The target is the molybdopterin synthase sulfur carrier subunit from Thermoprotei.

Target sequence: MKITILFFATLRDKFGKEKTVKLNRNSTRLIEVISKVDGLKEEIVEGGSIKKMYKILVNGINVEFLDKLDTLVRDGDEICIFPPAGGG

Starting antibody Fv, numbered sequentially along each chain: VH: QVQLVQSGAEVKKPGASVKVSCRASGYTVSNYAMSWVRQAPGQGLEWMGWIFAEAGATDYSQKLQGRVTMTTDTSTNTVYMELRTLQSDDTAVYYCARDRRFSVGEDRDYGMDVWGQGTTVTVSS VL: DVVMTQSPLSLPVTLGQPASISCRSSQSLGESRARRALNWFQQGPGQSPRRLIYKASTRASGVPDRFSGSGSGTDFTLKISRVEAEDVGVYYCMQSVLSQSTFGGGTKVEIK

In silico complex, binder last:
């Protein structure tokens, strides 16, 4: 399967605009996809949970309304990762 | 009811900037993305970019990257689009549209479902 | 960038007859992505665009059932089963599969 991860704001400086993750499976958990990108897990995950104020959307839906890091992802899914909102 | 009301028509000279406002009523602007779309006279629709204020994020069309900035004023429930270094081919009607590609809630409804009335920007010598 | 190509550019139709508008993407949108990210809009003369179809085939609220959308991959179709006078205008497809969005060039529907 092939998953596209899109990065926004300051994450683009570290990871670029997008990464493609290829896995020899039909589906997997979101955390497994995150673990395939060097440095990403350390950036957005702490203690088995998504770091506060980071937002992860699977196909436009915040994973807080799904199964968080255990959310199943499938071929062609799009993951959007937003860092904490700046200032305000 | 959800409504988007844009600022009035503008006439600009080449090299100037324009800042168009889009005020929402009936919902909180930071809860969804907001896209901007323009239409030159006699031409089709051209997507310019979106802002997702909840995430503090924007993305712009590659054509306009570096010339466009989108911002939000949450106290007035308003989104702004600024286009810099105007040229005559920037003459167009500019639309804001609520973009449901991102949301803070569980509702899934993809697309630009509510559109502003449009703002005519004319760039001439 | 994904390019969306519509055909025909102009579509004169007799009232009460069917109409069909094609939209083709330069890259496959995938079946799952197409259902999320392929939209159709209608723009009447002098008016703002309005959403007709989202998720490739879901009618927006208030859109008559004579409008239907279909397709996947690279090929998408908007159909009007019986054209009414109020259907005059320009129809646009749009993709939003990645963070970017791209409109098709438009199809002008007019009564002949």
């Amino acid at each position: 399967m092939k998953i596209t991860i899109l990065f926004f704001a300051t994450l683009r400086d570290k990871f670029g605009k997008e990464k493609t993750v290829k896995l020899n499976r039909n589906s997997t958990r979101l955390i497994e996809v995150i673990s395939k990108v060097d440095g990403l897990k350390e950036e957005i995950v702490e203690g088995g949970s998504i770091k506060k104020m980071y937002k992860i959307l699977v196909n436009g839906i915040n994973v807080e309304f799904l199964d968080k890091l255990d959310t199943l992802v499938r071929d062609g899914d799009e993951i959007c990762i937003f860092p904490p909102a700046g200032g305000g | 009811q959800v409504q988007l009301v844009q600022s009035g028509a503008e006439v600009k000279k080449p090299g100037a900037s324009v800042k168009v406002s889009c005020r929402a009523s009936g919902y909180t602007v930071s809860n969804y993305a907001m896209s901007w779309v323009r239409q030159a006279p006699g031409q089709g629709l051209e997507w310019m970019g979106w802002i997702f204020a909840e995430a503090g994020a924007t993305d712009y069309s590659q054509k306009l990257q570096g010339r466009v900035t989108m911002t939000t004023d949450t106290s007035t429930n308003t989104v702004y689009m600024e286009l810099r270094t105007l040229q005559s081919d920037d003459t167009a009607v500019y639309y804001c549209a609520r973009d449901r590609r991102f949301s803070v809630g569980e509702d899934r409804d993809y697309g630009m479902d509510v559109w502003g009335q449009g703002t005519t920007v004319t760039v001439s010598s | 960038d994904v390019v969306m190509t519509q055909s025909p550019l102009s579509l004169p139709v007799t009232l009460g007859q069917p109409a069909s508008i094609s939209c083709r993407s330069s890259q496959s949108l995938g079946e799952s992505r197409a259902r999320r990210a392929l939209n159709w809009f209608q723009q009447g003369p002098g008016q703002s665009p309005r959403r007709l179809i989202y998720k490739a085939s879901t009618r927006a609220s208030g859109v008559p059932d004579r409008f239907s959308g279909s397709g996947s991959g690279t090929d998408f179709t908007l159909k009007i089963s019986r054209v009414e006078a109020e259907d005059v205008g320009v129809y646009y497809c749009m993709q939003s599969v990645l963070s970017q969005s791209t409109f098709g060039g438009g199809t002008k529907v007019e009564i002949k």

All structures and effects on binding below are computed predictions, plausible but not measured.

## Trial 1: heavy-chain Arg108

Problem: What does heavy-chain p.Arg108Pro, in CDR-H3, do to binding?

Solution: Predicted affinity rises sharply, and this variant becomes the parent sequence. The arginine only grazes target Asn59 and Ile61, whereas proline rests against target Gly60 and Ile61. Heavy-chain Tyr110 gains a hydrogen bond to the backbone of target Asn59, and light-chain Leu98 engages target Thr4 and Glu78. The compact, rigid ring may help the loop and its neighbours settle onto the target.

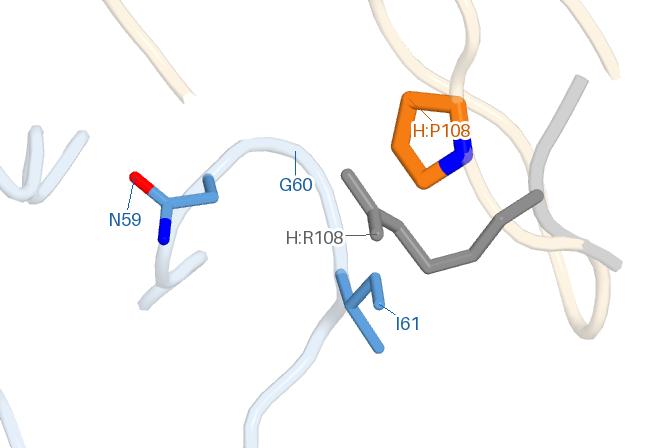
Heavy-chain p.Arg108Pro, with the old side chain in gray, the new one in orange, and target Asn59, Gly60 and Ile61 in blue. Dashes in these pictures mark polar contacts in a single prediction; a bond that most other predictions lack is treated as absent in the text.

## Trial 2: heavy-chain Phe102

Problem: How does CDR-H3 respond to the added hydroxyl of heavy-chain p.Phe102Tyr?

Solution: Predicted binding is greatly reduced, so phenylalanine stays. It lies against target Leu57, Cys80 and Phe82, while tyrosine loses Phe82. This patch is hydrophobic, and a hydroxyl is probably costly to accommodate without a hydrogen-bond partner.

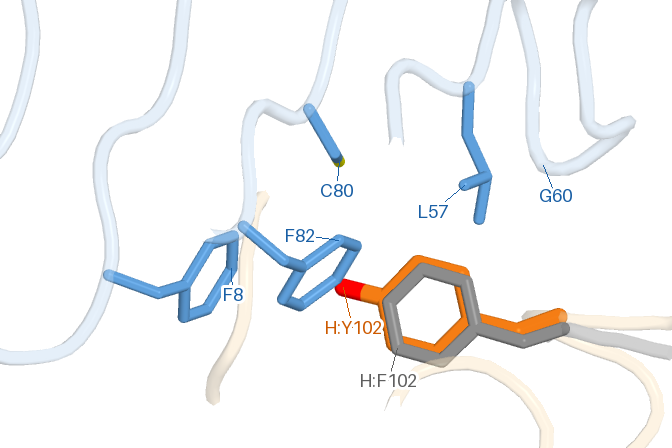
Heavy-chain p.Phe102Tyr with target Leu57, Cys80 and Phe82.

## Trial 3: light-chain Ser32

Problem: What follows from light-chain p.Ser32Arg, which puts a long, positive side chain in CDR-L1?

Solution: The change is predicted to be beneficial and is carried forward. Serine hardly reaches target Asp75 and Asp77. Arginine hydrogen-bonds to the Asp75 backbone, forms a salt bridge with Asp77 and lies alongside target Arg74. Heavy-chain Ser103 also gains a backbone hydrogen bond with target Gly60. These gains appear to outweigh repulsion between the neighbouring arginines.

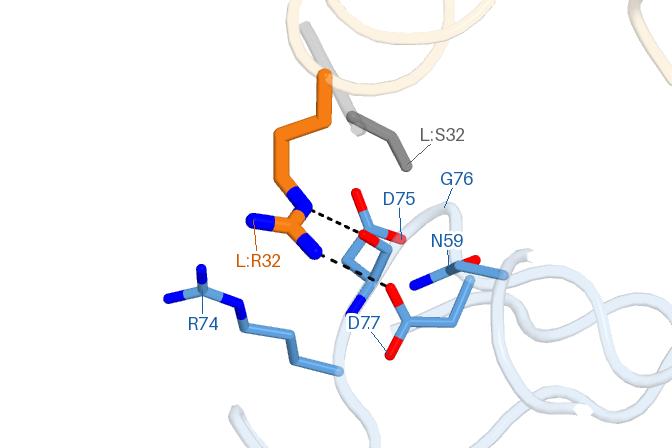
Light-chain p.Ser32Arg with target Arg74, Asp75 and Asp77.

## Trial 4: heavy-chain Asp59

Problem: Heavy-chain p.Asp59Phe trades an acid for an aromatic ring in CDR-H2. How does it fare?

Solution: This variant is expected to be a much weaker binder and is dropped. Phenylalanine contacts target Phe8 but gives up the salt bridge to target Arg12. Heavy-chain Phe52 and Phe102 also lose their packing against target Phe82, as does heavy-chain Glu54 against target Lys55. Both the missing charge and the extra bulk may contribute.

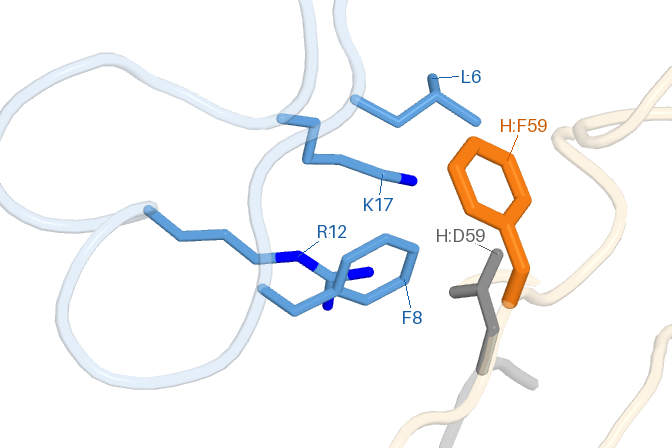
Heavy-chain p.Asp59Phe with target Phe8 and Arg12.

## Trial 5: light-chain Ser99

Problem: What happens when light-chain p.Ser99Asp adds a negative charge to CDR-L3?

Solution: Predicted affinity falls steeply, and serine is retained. Aspartate keeps the contact with target Phe8 and even adds a salt bridge to target Arg12. However, packing is lost between heavy-chain Phe52 and target Phe82, and between light-chain Arg32 and target Arg74. Stripping water from a carboxylate beside an aromatic ring may cost more than the bridge returns.

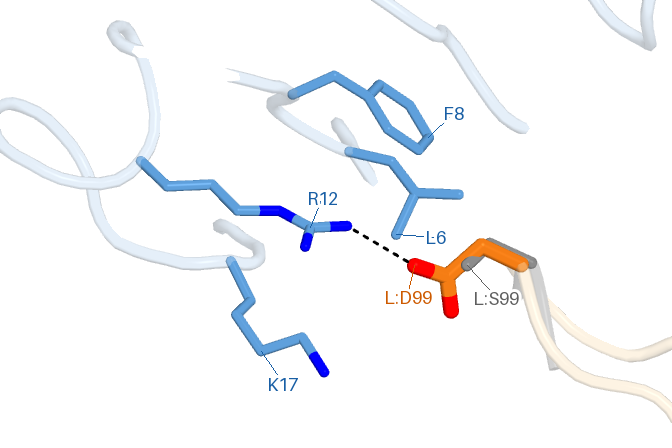
Light-chain p.Ser99Asp with target Phe8 and Arg12.

## Trial 6: light-chain Ser99

Problem: What about removing the hydroxyl at the same position, with light-chain p.Ser99Ala?

Solution: Predicted binding is reduced, though less severely, and the parent sequence stands. Alanine touches target Leu6 instead of Phe8. Next door, light-chain Leu98 exchanges target Thr4 for Asn59 and Cys80, among other rearrangements. Taken with the aspartate result, this suggests that the site prefers a small, polar, uncharged residue.

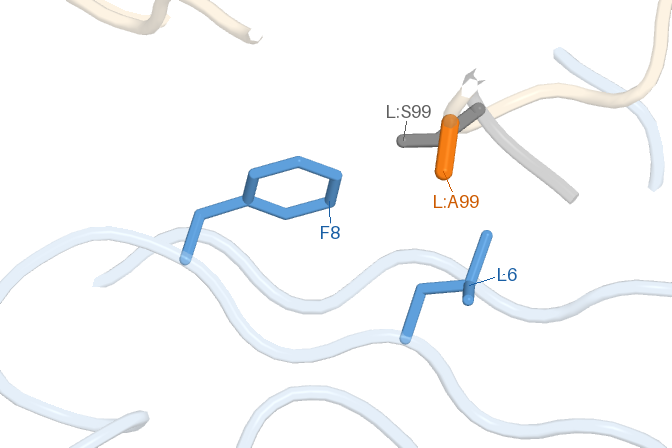
Light-chain p.Ser99Ala with target Leu6 and Phe8.

## Trial 7: heavy-chain Thr58

Problem: Heavy-chain p.Thr58Ser removes a methyl group from CDR-H2. What is the effect?

Solution: The change is predicted to be neutral and is not adopted. Threonine only brushes target Phe8 and Arg12, and serine still brushes Phe8. Heavy-chain Phe52 loses its contact with target Phe82 at no evident cost.

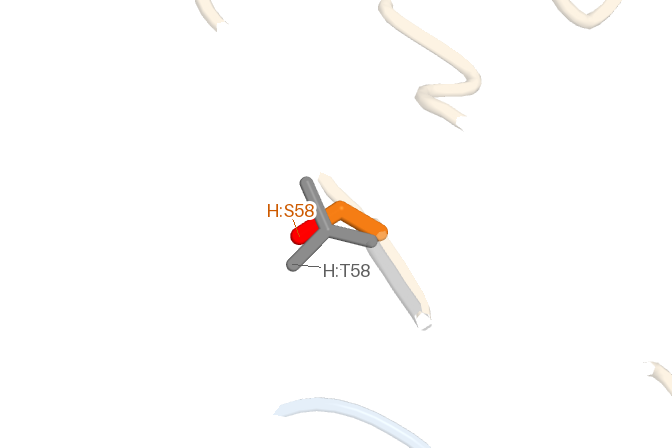
Heavy-chain p.Thr58Ser, with no target residue close enough to draw.

## Trial 8: heavy-chain Thr58

Problem: How does a large ring compare, as in heavy-chain p.Thr58Tyr?

Solution: It is predicted to be highly damaging, so threonine remains. Like serine, tyrosine skims target Phe8, and heavy-chain Phe52 again parts from target Phe82. The contacts therefore do not explain the difference.

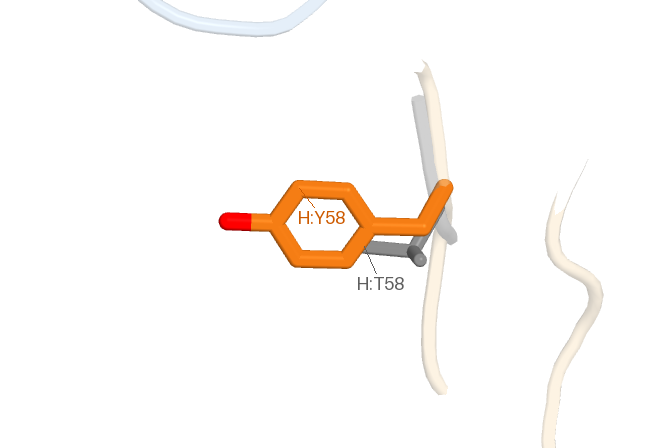
Heavy-chain p.Thr58Tyr, with no target residue near enough to show.

## Trial 9: heavy-chain Phe52

Problem: What comes of enlarging a CDR-H2 aromatic through heavy-chain p.Phe52Trp?

Solution: Predicted binding is improved, and the change joins the parent sequence. Phenylalanine packs only against target Phe82, while tryptophan spans Lys55, Leu57 and Phe82. Heavy-chain Ala55 also comes to rest on target Lys55. The broader indole probably covers more of the hydrophobic patch, along with the lysine's hydrocarbon stem.

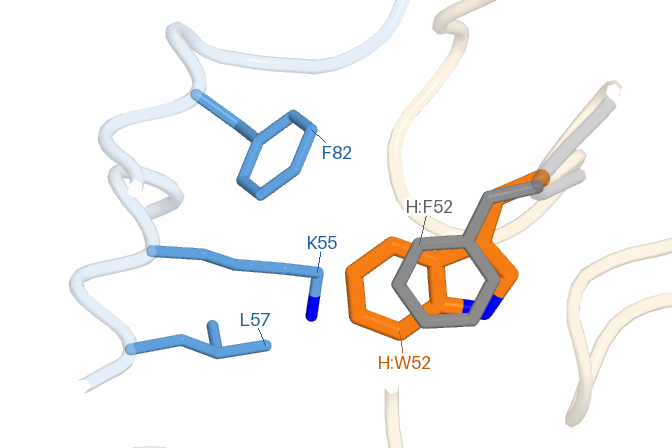
Heavy-chain p.Phe52Trp with target Lys55, Leu57 and Phe82.

## Trial 10: heavy-chain Val104

Problem: Heavy-chain p.Val104Asp makes a nonpolar CDR-H3 residue acidic. How does binding respond?

Solution: Predicted binding is essentially unchanged, and valine is kept. Both residues contact target Phe65, and aspartate adds a salt bridge to target Lys55 and a hydrogen bond to target Asn62. Heavy-chain Ser103 gains a backbone hydrogen bond with that asparagine, while heavy-chain Ala55 leaves the lysine. The cost of desolvating the acid may cancel the gains.

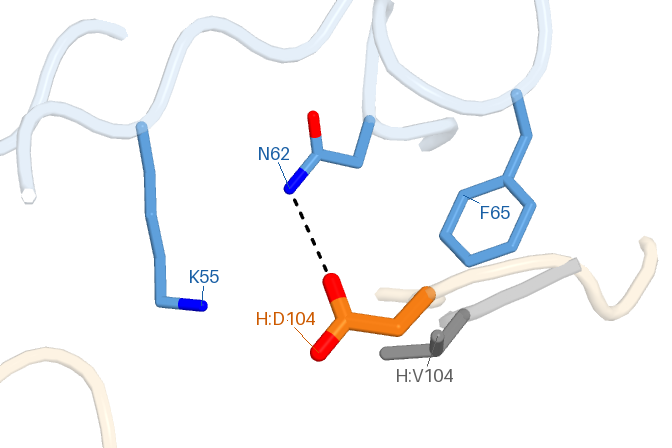
Heavy-chain p.Val104Asp with target Lys55, Asn62 and Phe65.

## Trial 11: heavy-chain Ser103

Problem: What does the extra bulk of heavy-chain p.Ser103Tyr do in CDR-H3?

Solution: The change is predicted to be deleterious and is set aside. Serine makes a backbone-to-backbone hydrogen bond with target Gly60, which tyrosine scarcely touches. Hydrogen bonds from heavy-chain Tyr110 to target Asn59 and from light-chain Arg33 to target Gly76 also disappear. A side chain can matter even when the backbone makes the contact, here perhaps by displacing the loop.

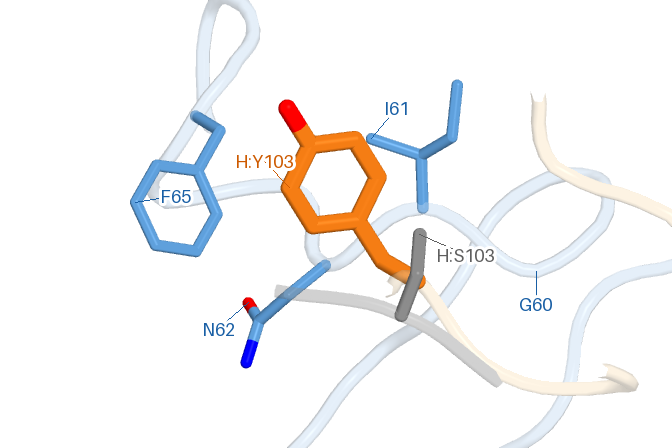
Heavy-chain p.Ser103Tyr with target Gly60, Ile61, Asn62 and Phe65.

## Trial 12: heavy-chain Asp59

Problem: Heavy-chain p.Asp59Glu lengthens this CDR-H2 acid by one carbon. What is the result?

Solution: Predicted affinity falls, so aspartate stays. In the current parent sequence, it both pairs with target Arg12 and packs against target Phe8, and glutamate preserves only the salt bridge. Among other shifts, heavy-chain Tyr110 loses its hydrogen bond to target Gly60. Together with the phenylalanine variant, this suggests that both charge and length matter.

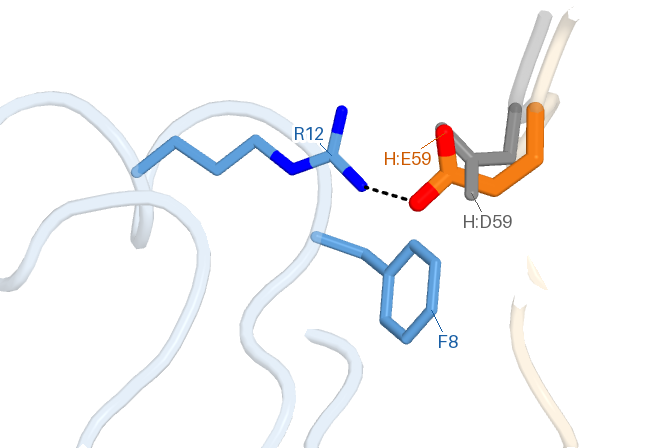
Heavy-chain p.Asp59Glu with target Phe8 and Arg12.

## Trial 13: heavy-chain Trp50

Problem: How does the design fare with heavy-chain p.Trp50Ser, at the start of CDR-H2?

Solution: It is expected to be a far weaker binder and is discarded. Tryptophan sits against target Phe8, but the serine variant cannot be placed reliably on the target, so its contacts are unknown. The large ring may be an anchor for the interface.

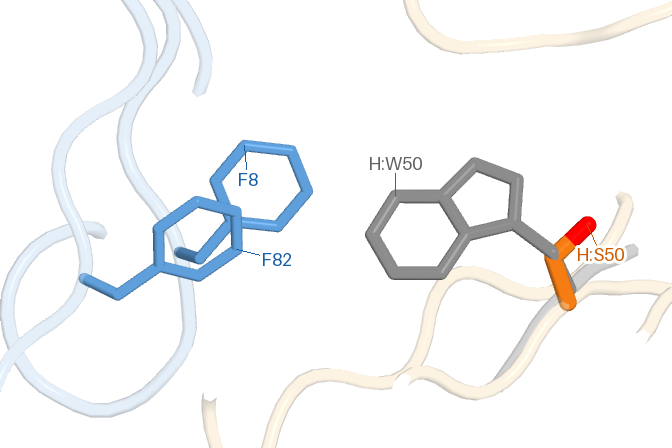
Heavy-chain p.Trp50Ser with target Phe8 and Phe82.

## Trial 14: heavy-chain Ser30

Problem: What is the effect of heavy-chain p.Ser30Thr, which adds a methyl group to CDR-H1?

Solution: It is predicted to be tolerated, with no clear gain, and the parent sequence stands. Neither residue makes a consistent contact with the target, which probably explains the indifference.

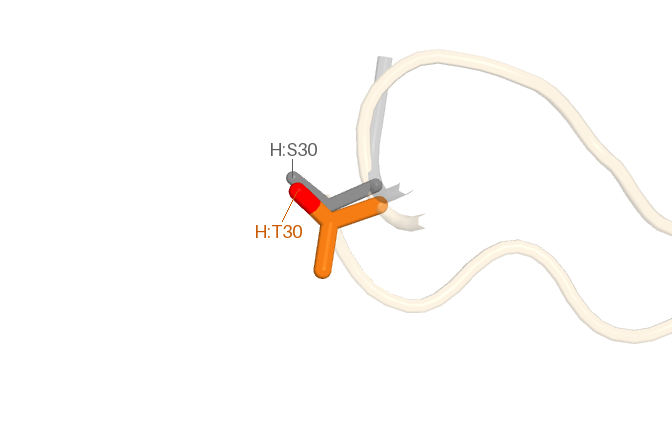
Heavy-chain p.Ser30Thr, with no target residue close enough to appear.

## Trial 15: heavy-chain Tyr110

Problem: Heavy-chain p.Tyr110Arg swaps a CDR-H3 aromatic for a positive charge. What follows?

Solution: Predicted binding is reduced, and tyrosine is retained. Its hydrogen bonds to the backbone of target Asn59 and Gly60 give way to a salt bridge between arginine and target Glu78. Light-chain Leu98 loses its backbone hydrogen bond to that glutamate, although light-chain Arg33 gains one to target Thr4. The bridge may add little because light-chain Arg33 and Arg36 already pair with target Glu78 in the parent sequence.

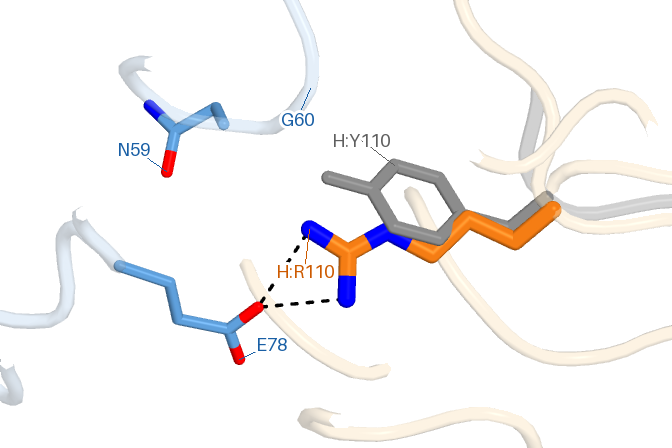
Heavy-chain p.Tyr110Arg with target Asn59, Gly60 and Glu78.

## Trial 16: heavy-chain Gly56

Problem: What happens when heavy-chain p.Gly56Ser introduces a small side chain into CDR-H2?

Solution: Predicted affinity holds about level, and the change is not carried forward. Glycine lies at the edge of contact with target Ala9 and Ala85, while serine packs against Ala85. Light-chain Arg33 also gains a hydrogen bond to target Thr4. These additions seem too minor to matter.

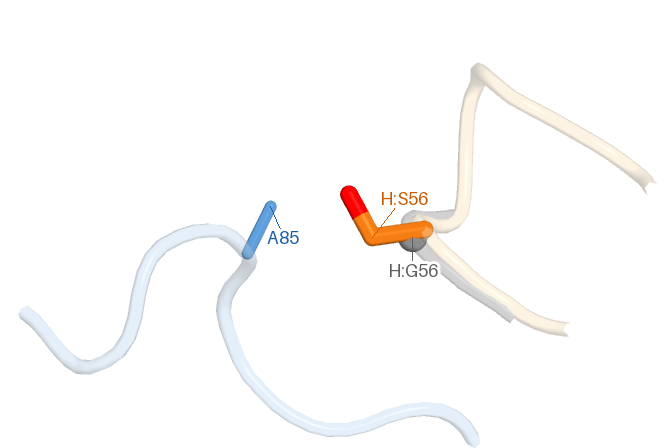
Heavy-chain p.Gly56Ser with target Ala85.

## The resulting design

The best design combines heavy-chain p.Arg108Pro and p.Phe52Trp with light-chain p.Ser32Arg. It is expected to be a much stronger binder than the starting antibody, and its interface is modelled with confidence.

Final sequence: VH: QVQLVQSGAEVKKPGASVKVSCRASGYTVSNYAMSWVRQAPGQGLEWMGWIWAEAGATDYSQKLQGRVTMTTDTSTNTVYMELRTLQSDDTAVYYCARDRRFSVGEDPDYGMDVWGQGTTVTVSS VL: DVVMTQSPLSLPVTLGQPASISCRSSQSLGERRARRALNWFQQGPGQSPRRLIYKASTRASGVPDRFSGSGSGTDFTLKISRVEAEDVGVYYCMQSVLSQSTFGGGTKVEIK

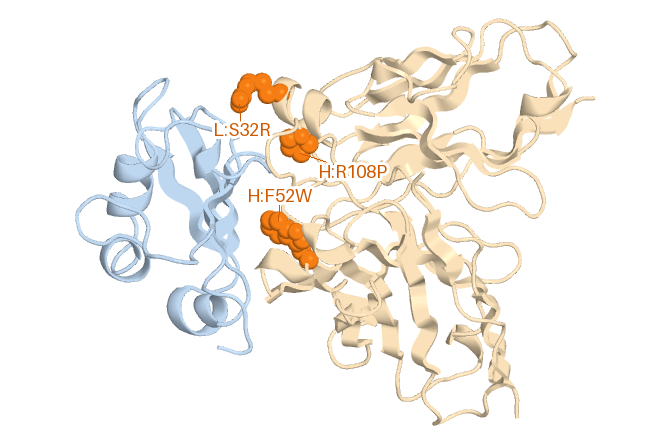
The whole final complex, with the target in pale blue, the binder in pale orange and the side chains that differ from the start as orange spheres.

## What this target wants

The predictions favor aromatic cover for the target's hydrophobic face: heavy-chain Trp50 on target Phe8, and heavy-chain Trp52 and Phe102 on target Leu57 and Phe82. Along the target loop from Asn59 to Ile61, they favor a compact proline at heavy-chain 108, a small serine at 103 and a hydrogen-bonding tyrosine at 110.

Around this core, the preferred charges are a short acid, heavy-chain Asp59, facing target Arg12, and light-chain Arg32, Arg33 and Arg36 facing the target's acidic stretch from Asp75 to Glu78. Beside target Phe8, light-chain 99 does best as a small, neutral, polar serine.

The predictions argue against shrinking heavy-chain Trp50, adding a hydroxyl to heavy-chain Phe102, or placing bulky rings at heavy-chain 58, 59 or 103. They also give no reason to add salt bridges for their own sake, since those introduced at light-chain 99 and heavy-chain 104 and 110 leave predicted binding unchanged or reduced.